A binder for this site must cover a stretch of β-sheet where hydrophobic side chains lie among polar and positively charged ones. The chemical problem is to bury the greasy surface without stripping the polar groups of water and leaving them unpartnered. The target is a Pseudomonadota protein of the polyketide cyclase / dehydrase and lipid transport family, and the binder is a nanobody. All structures and binding effects described here are computed predictions, not measurements.

Target sequence: MTQRRITLIMPASAAEAFEAFHNHDIRRQWDTLLSAAGVEGGGNHPYIGAITFNQGRGWKRHFALRTRFVNYLPPKVAAAVLVEPAGWFHWWAASMRHRDLGNQTSELIYTFNVQLRPRWLGWLLDPLVQRIFEYETRQRFAAMAGYLRDRNDTQAS

Starting nanobody: QVQLVESGGGLVQPGGSLRLSCAASGRIDDDEAMNWVRQPPGKGLEWVSGIDYDDSSKTYADSVEGRFTIIRDNDKKMVYLQMTSLKTEDTAVYYCARTDSDEEPLAYEGQGTQVTVSS

The predicted pose of the binder on its target:
Amino acid sequence: MTQRRITLIMPASAAEAFEAFHNHDIRRQWDTLLSAAGVEGGGNHPYIGAITFNQGRGWKRHFALRTRFVNYLPPKVAAAVLVEPAGWFHWWAASMRHRDLGNQTSELIYTFNVQLRPRWLGWLLDPLVQRIFEYETRQRFAAMAGYLRDRNDTQAS
Amino acid sequence: QVQLVESGGGLVQPGGSLRLSCAASGRIDDDEAMNWVRQPPGKGLEWVSGIDYDDSSKTYADSVEGRFTIIRDNDKKMVYLQMTSLKTEDTAVYYCARTDSDEEPLAYEGQGTQVTVSS
């Protein structure tokens, strides 16, 4: 299936944006789509091989995705894949890249792919589900950008 | 575009050792981690180990920690998996996987190398 890509400008350096997303103590402060998130075995940051869980809110709280990081090079890149099929998902994979642009701004590039099961249903509906995930992910990144803007305004004062 | 070729598998008794090799046909970018995954008979893929570009971070699945060592040699374009104290549950086809962060986070295209641990 064809991947989708989201490119955004963050009002923070690459290091700050990377930390806000991948430090789970910080992520819980701004990510209103999560009720729980963390690294299995403890800690607040992923690493290559780490399994992280993300539990949604509302109706999604009964469903947690377990993903394994296969690349983790702060502040430049992180990538994760679904550990095992879960619920309707046959496959999920994502990567996130950050590049400093100067003046306390950075580019975030998020690439993802999601596939449903059974595969005949996925062949039909994967594009729609990917558009829904893109919309939700854009909303999540908007929340992160708001957090970063507010934090940097406070620290600059 | 970069091909990965696994080798070094074989039949070994429990408690034995093997060293798997992964040869890359071209340059692996300096922001790409390398991973070993395996597929036991009749089961799905299982992550085994990962290593970053410059060997600053090596990690292992709990089931293999202390027994397996991942090694990366960027000059020779090689990744190795040194396996010791092998158990029957380590029987699997082993694949070397790269991360293509813009296309596919866990890409493996080789045929893999069979490891069979049996008395």

Residues are numbered sequentially along each chain, not by an antibody scheme. In the starting model, the binder's Asp31 forms salt bridges with target Lys76 and Arg97, and its Ala33 and Thr99 rest against target Asn71. Binder Pro105 covers target Ala93 and Ala94, while Leu106 lies on target Val70 and Val81. Each design is built on and compared with the reference, the best sequence so far.

The first design combines p.Gly50Gln, p.Thr99Ser and p.Glu103Gln. Here the mutations are predicted to lower binding sharply. In the reference, Thr99 contacts target Val70 and hydrogen-bonds to Asn71, while Gly50 and Glu103 only graze target Ile48 and Gln3, respectively. Serine removes a methyl group, and glutamine may crowd the space around position 50, but the variant cannot be placed reliably on the target, so the cause remains open.

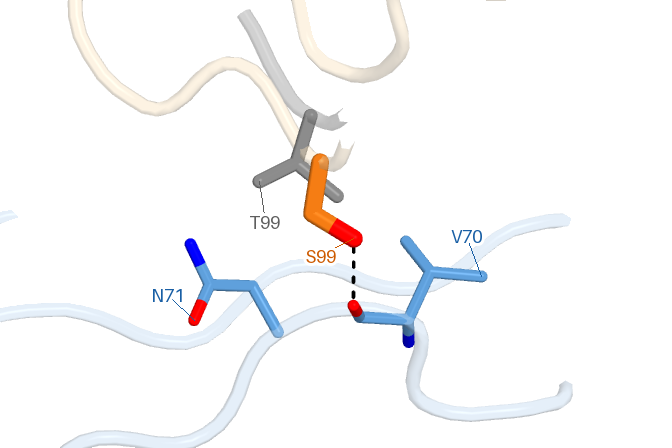
The p.Thr99Ser site beside target Val70 and Asn71, with the old side chain gray, the new one orange and target residues blue. Here and below, any dashes link polar atoms that lie close in one sampled model; only those that persist from model to model count as bonds in the text.

Together, p.Asp31Tyr, p.Ser101Tyr and p.Glu103Ser may render the binder less potent than the reference in predicted binding. Both Asp31 and Ser101 originally engage target Arg97, through a salt bridge and a hydrogen bond respectively. Tyrosines remove the charge at 31 and add bulk at both positions, which plausibly suits this basic patch poorly, although no dependable model of the complex emerges.

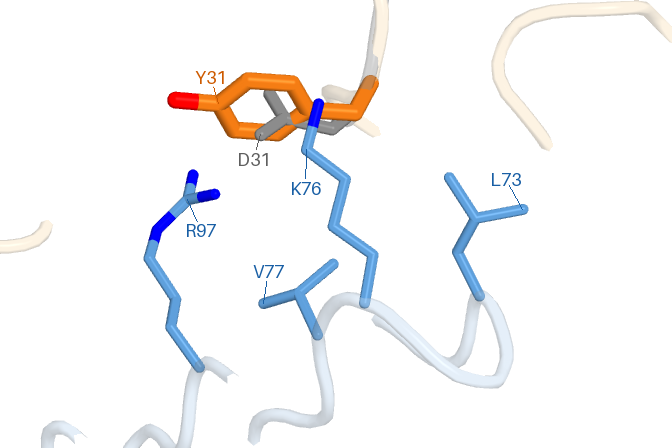
The p.Asp31Tyr variant laid onto the reference pose, near target Leu73, Lys76, Val77 and Arg97.

With p.Asp31Ser and p.Asn35Asp, computed affinity for the target will probably decrease steeply. Serine cannot keep the salt bridges of Asp31. Asn35 hydrogen-bonds to the backbone of target Val70, and aspartate, though similar in shape, lacks its amide donor. Either loss could matter, and the new binding geometry is too uncertain to separate them.

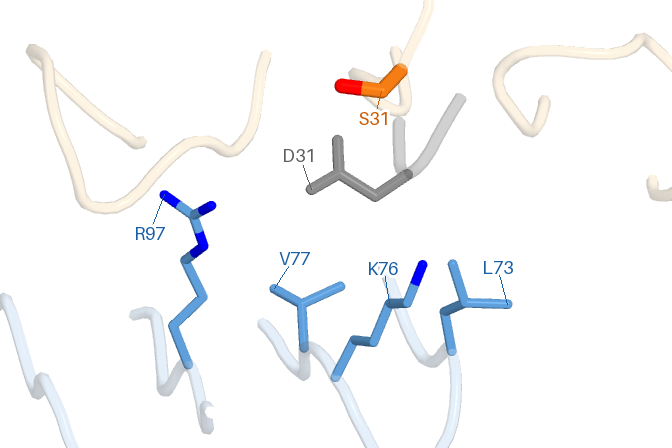
The p.Asp31Ser site with target Leu73, Lys76, Val77 and Arg97.

In silico, p.Asp31Trp with p.Glu103Leu should lower affinity for the target. Both mutations exchange an acid for a hydrophobic side chain, and the resulting pose is unresolved. Since Asp31 pairs with target Lys76 and Arg97 whereas Glu103 hardly reaches the target, position 31 is the likelier, though unproven, source of the loss.

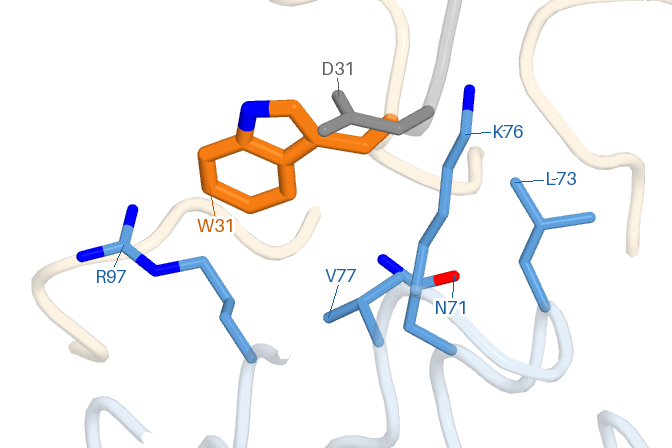
The p.Asp31Trp site with target Asn71, Leu73, Lys76, Val77 and Arg97.

The binder with p.Asp52Asn is expected to bind the target more avidly than the reference. Asp52 only brushes target Ile48, whereas Asn52 settles against this loop residue. A neutral amide costs less to remove from water than a carboxylate, which probably lets it sit closer to a hydrocarbon side chain. This design becomes the reference.

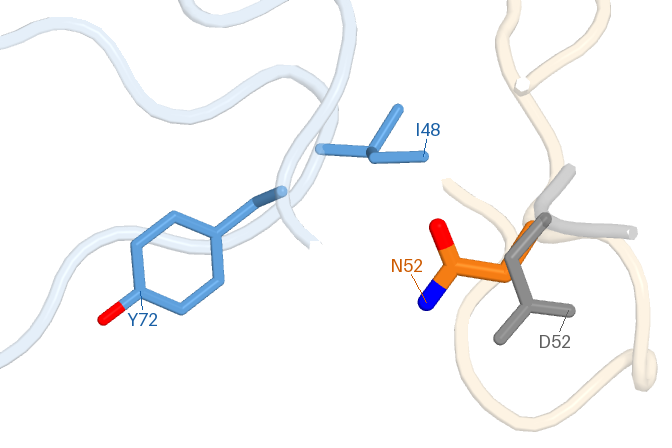
The p.Asp52Asn site beside target Ile48 and Tyr72.

For the p.Ser101Arg variant, predicted affinity relative to the reference falls. In the current reference, Ser101 hydrogen-bonds through its backbone to target Ser95, but the variant gives no trustworthy pose. Limited room would fit both this result and the earlier tyrosine, and arginine may also be repelled by nearby target Arg97. Ser101 stays.

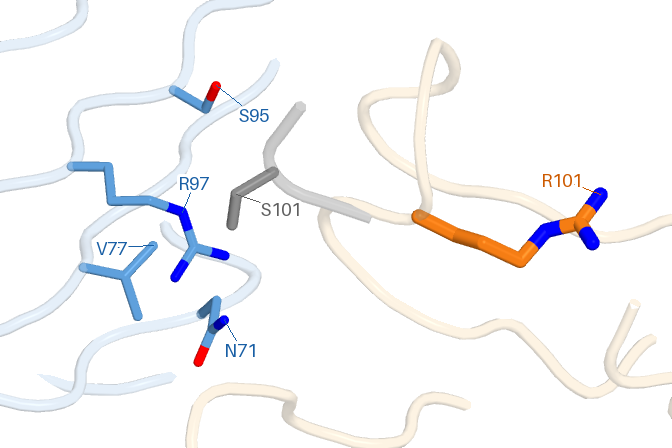
The p.Ser101Arg variant laid onto the reference pose, near target Asn71, Val77, Ser95 and Arg97.

The next design pairs p.Ala33Tyr with p.Leu106Met. Here the mutations greatly lower modelled binding. Ala33 sits directly against target Asn71, where an aromatic ring may not fit. Methionine remains hydrophobic but changes the branched shape that Leu106 presents to target Val70 and Val81. Without a credible pose, neither explanation can be singled out.

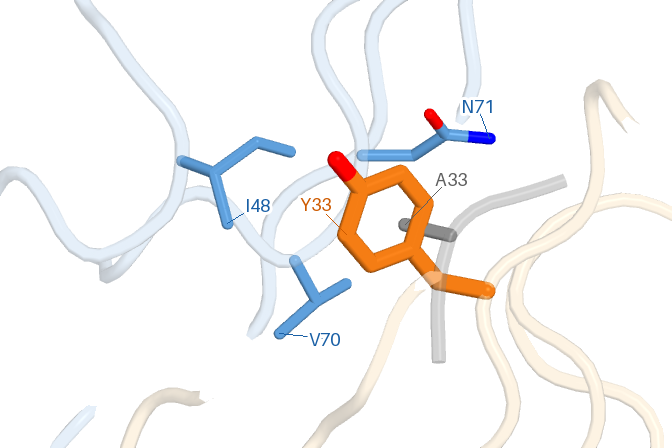
The p.Ala33Tyr site with target Ile48, Val70 and Asn71.

Combining p.Asp29Ser, p.Asp30Glu and p.Asp55Gly may, by prediction, render the binder more potent at binding the target. The contacts do not explain this: positions 29 and 55 have no lasting partner before or after, and position 30 still just skims target Leu73. Reduced repulsion within the binder's acidic loops is one possibility. All three mutations join Asn52 in the new reference.

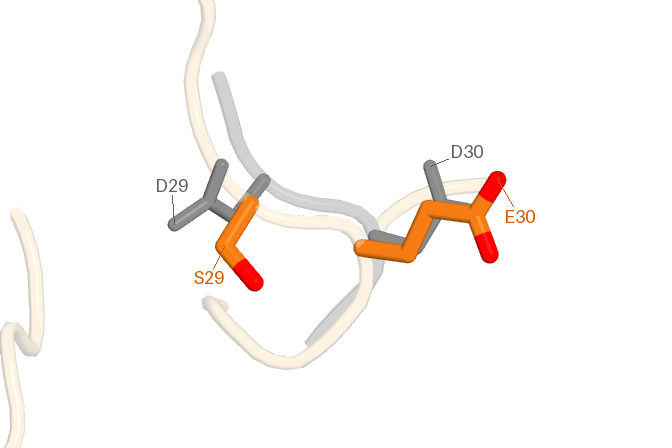
The p.Asp30Glu and p.Asp29Ser sites, with no target residue near enough to be drawn.

In the event of p.Asp31Gln, p.Glu103Thr and p.Leu106Gln, modelled affinity will probably decrease. Gln31 keeps the backbone hydrogen bond to target Asn71 but loses the salt bridges to Lys76 and Arg97. Gln106 leaves target Val70 and Val81 and only grazes Trp91, while Thr103 makes marginal contact with target Gln3 and Ser95. Charge pairing and hydrophobic packing are lost together, so both may contribute.

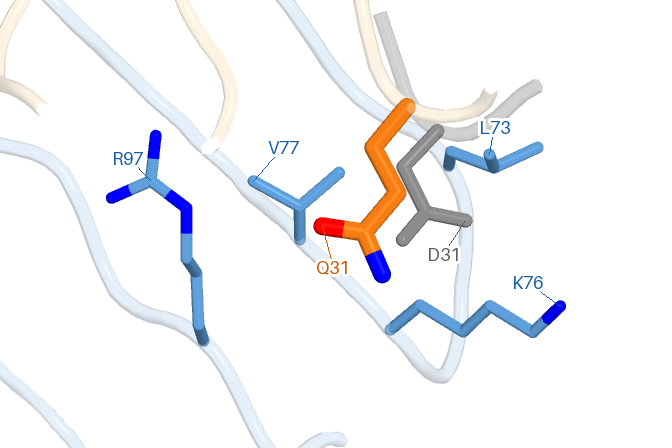
The p.Asp31Gln site with target Leu73, Lys76, Val77 and Arg97.

In silico, p.Asp31Gly with p.Ile51Leu should lower affinity by a wide margin. Glycine also preserves the backbone bond to target Asn71 and gives up the salt bridges, while position 51 stays at the fringe of target Ile48. Binder Glu30 now pairs with target Lys76, and Tyr53 meets target Leu73, but these do not compensate. A neighbouring acid seems an inadequate substitute for Asp31, and glycine may also loosen the loop.

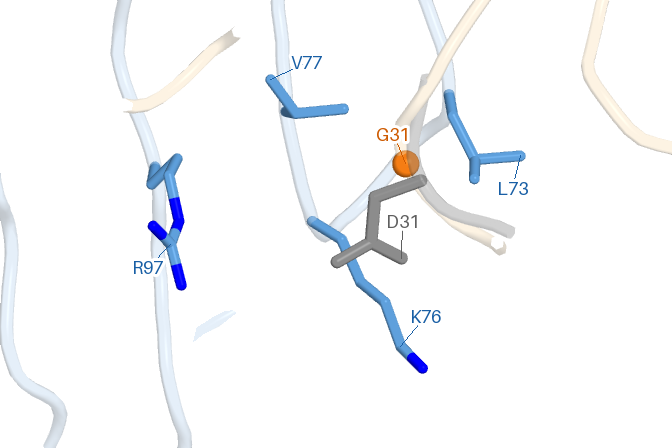
The p.Asp31Gly site with target Leu73, Lys76, Val77 and Arg97.

The binder with p.Glu103Tyr is predicted to bind less avidly than the reference. Glu103 scarcely meets target Gln3, whereas Tyr103 lies against target Arg5, Arg97 and Ile109 and makes a backbone hydrogen bond to Thr111. Binder Asp100 also gains a salt bridge with target Arg97. These gains leave the result unexplained, though accommodating the ring might strain the loop. A richer set of contacts need not mean a better design.

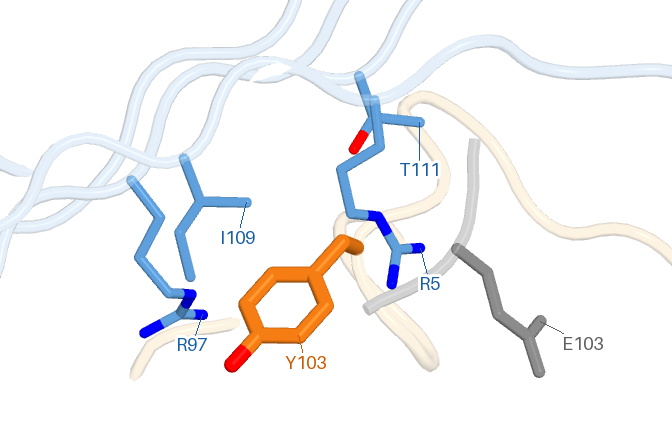
The p.Glu103Tyr site, with the old binder laid onto the new pose, beside target Arg5, Arg97, Ile109 and Thr111.

For the variant carrying p.Ile51Val and p.Leu106His, computed affinity falls. Position 51 again remains marginal, but His106 makes no stable contact where leucine covered target Val70 and Val81. Binder Pro105 takes over those valines, and the Asp102 backbone bonds to target Arg5, without rescuing the design. As with glutamine, a more polar residue at 106 appears ill suited to this hydrophobic patch.

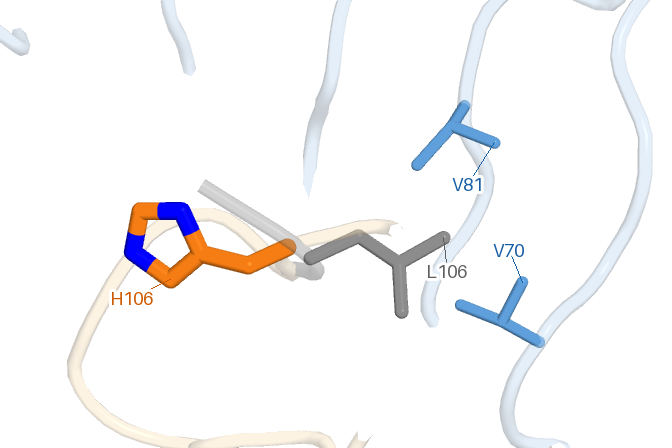
The p.Leu106His site with target Val70 and Val81.

Another design brings together p.Glu30Tyr and p.Asp102Glu. Here the pair lowers predicted binding. Tyr30 makes fuller contact with target Leu73, and Asp31 presses against target Lys76. However, the salt bridge between Asp102 and target Arg5 in the reference disappears, leaving Glu102 without a regular partner. Glutamate has the same charge, so its extra methylene may misplace the carboxylate, although the tyrosine could share the blame.

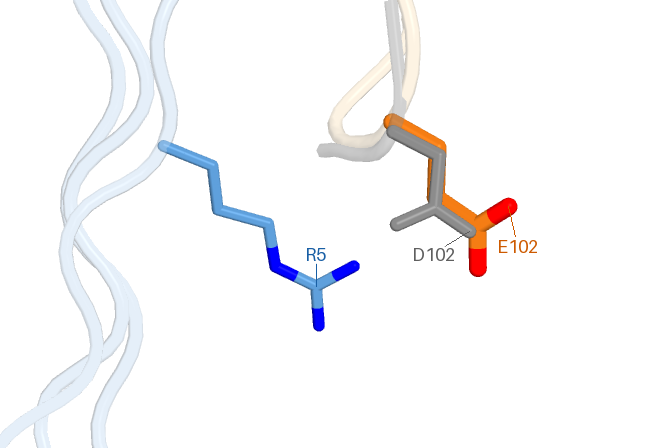
The p.Asp102Glu site beside target Arg5.

The set p.Asp31Tyr, p.Asn35Met and p.Glu103His may render the binder less potent in computed binding. Tyr31 keeps the backbone bond to target Asn71 and trades salt bridges for packing against Leu73, Lys76 and Val77. Met35 loses the hydrogen bond to target Val70 and only brushes Val81, while His103 remains peripheral. Elsewhere, binder Val37 reaches target Trp91 and Leu106 moves from target Val81 to Ala93 and Ala94. Pro105 leaves target Ala94, and Thr99 loses its bond to target Asn71. The new packing apparently does not repay what is lost.

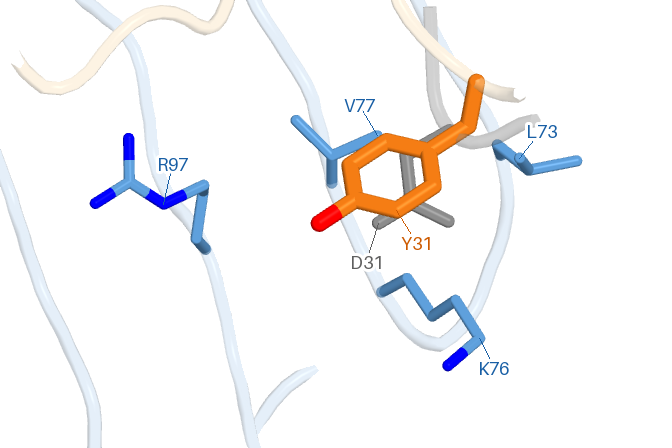
The p.Asp31Tyr site with target Leu73, Lys76, Val77 and Arg97.

In the event of p.Glu32Asp, predicted affinity will probably decrease substantially. Both residues make only glancing contact with target Asn71, so the interface offers no explanation. The longer glutamate may help support the loop that presents Asp31 and Ala33. Even a conservative mutation can be costly, and the reference keeps Glu32.

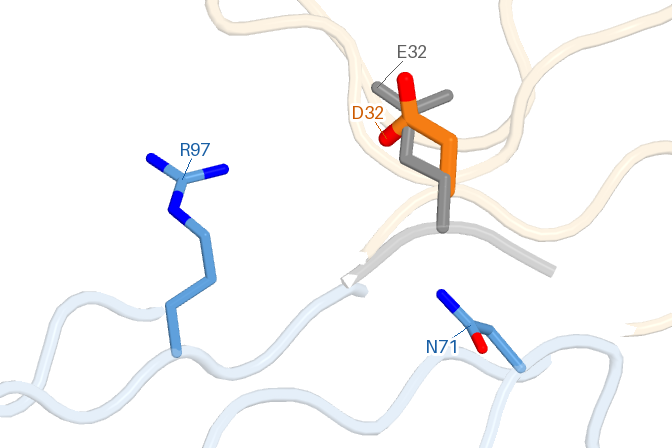
The p.Glu32Asp site with target Asn71 and Arg97.

In silico, p.Ala33Ser with p.Glu104Gly should raise affinity for the target markedly. Ser33 still rests against target Asn71 and adds a hydrogen bond to the backbone of Val70, supplying a polar group with little extra bulk. Gly104 gives up the glutamate's hydrogen bond to target Asn113, but the Pro105 backbone bonds to that residue instead. Asp100 gains a salt bridge with target Arg97 and Leu106 reaches target Ala93, although Thr99 loses its hydrogen bond to target Asn71. Glycine may let the loop settle better on the sheet, but the credit belongs to the pair, and both are kept.

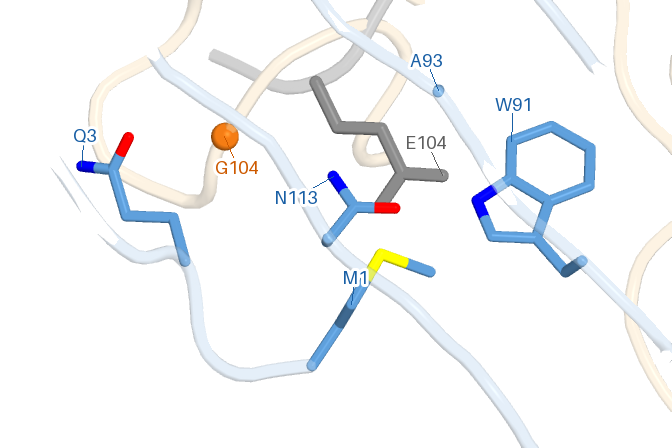
The p.Glu104Gly site with target Met1, Gln3, Trp91, Ala93 and Asn113.

This design is the best overall and is predicted to bind far better than the start, with a confidently modelled interface. It carries p.Asp29Ser, p.Asp30Glu, p.Ala33Ser, p.Asp52Asn, p.Asp55Gly and p.Glu104Gly.

Final sequence: QVQLVESGGGLVQPGGSLRLSCAASGRISEDESMNWVRQPPGKGLEWVSGINYDGSSKTYADSVEGRFTIIRDNDKKMVYLQMTSLKTEDTAVYYCARTDSDEGPLAYEGQGTQVTVSS

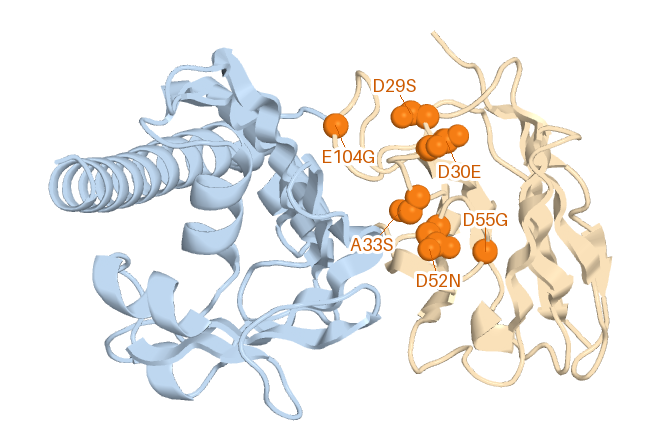
The whole final complex, with the target pale blue, the binder pale orange and side chains that differ from the start as orange spheres.

The predictions favor a binder that places acids precisely against this target's basic residues. In the final model, Asp31 and Asp100 pair with target Arg97, and Asp62 with target Arg68. Hydrophobic side chains cover the nonpolar surface: binder Trp47 and Leu106 lie on target Val70, Val81 and Trp91, Leu45 also meets Trp91, and Pro105 sits on target Ala93 and Ala94. Compact residues, Ser33 and Thr99, fit against target Asn71, with the serine favored in combination with Gly104. Near target Ile48, a neutral amide at binder position 52 is preferred to an acid.

The predictions disfavor arginine at 101, tyrosine at 103 and shortening Glu32, each tested alone. From combined mutations, and so with less certainty, they also argue against replacing Asp31 or Asn35, lengthening Asp102, putting a large ring at 33 or making 106 polar. Added bulk is generally a poor trade here for a well-placed charge or a close fit.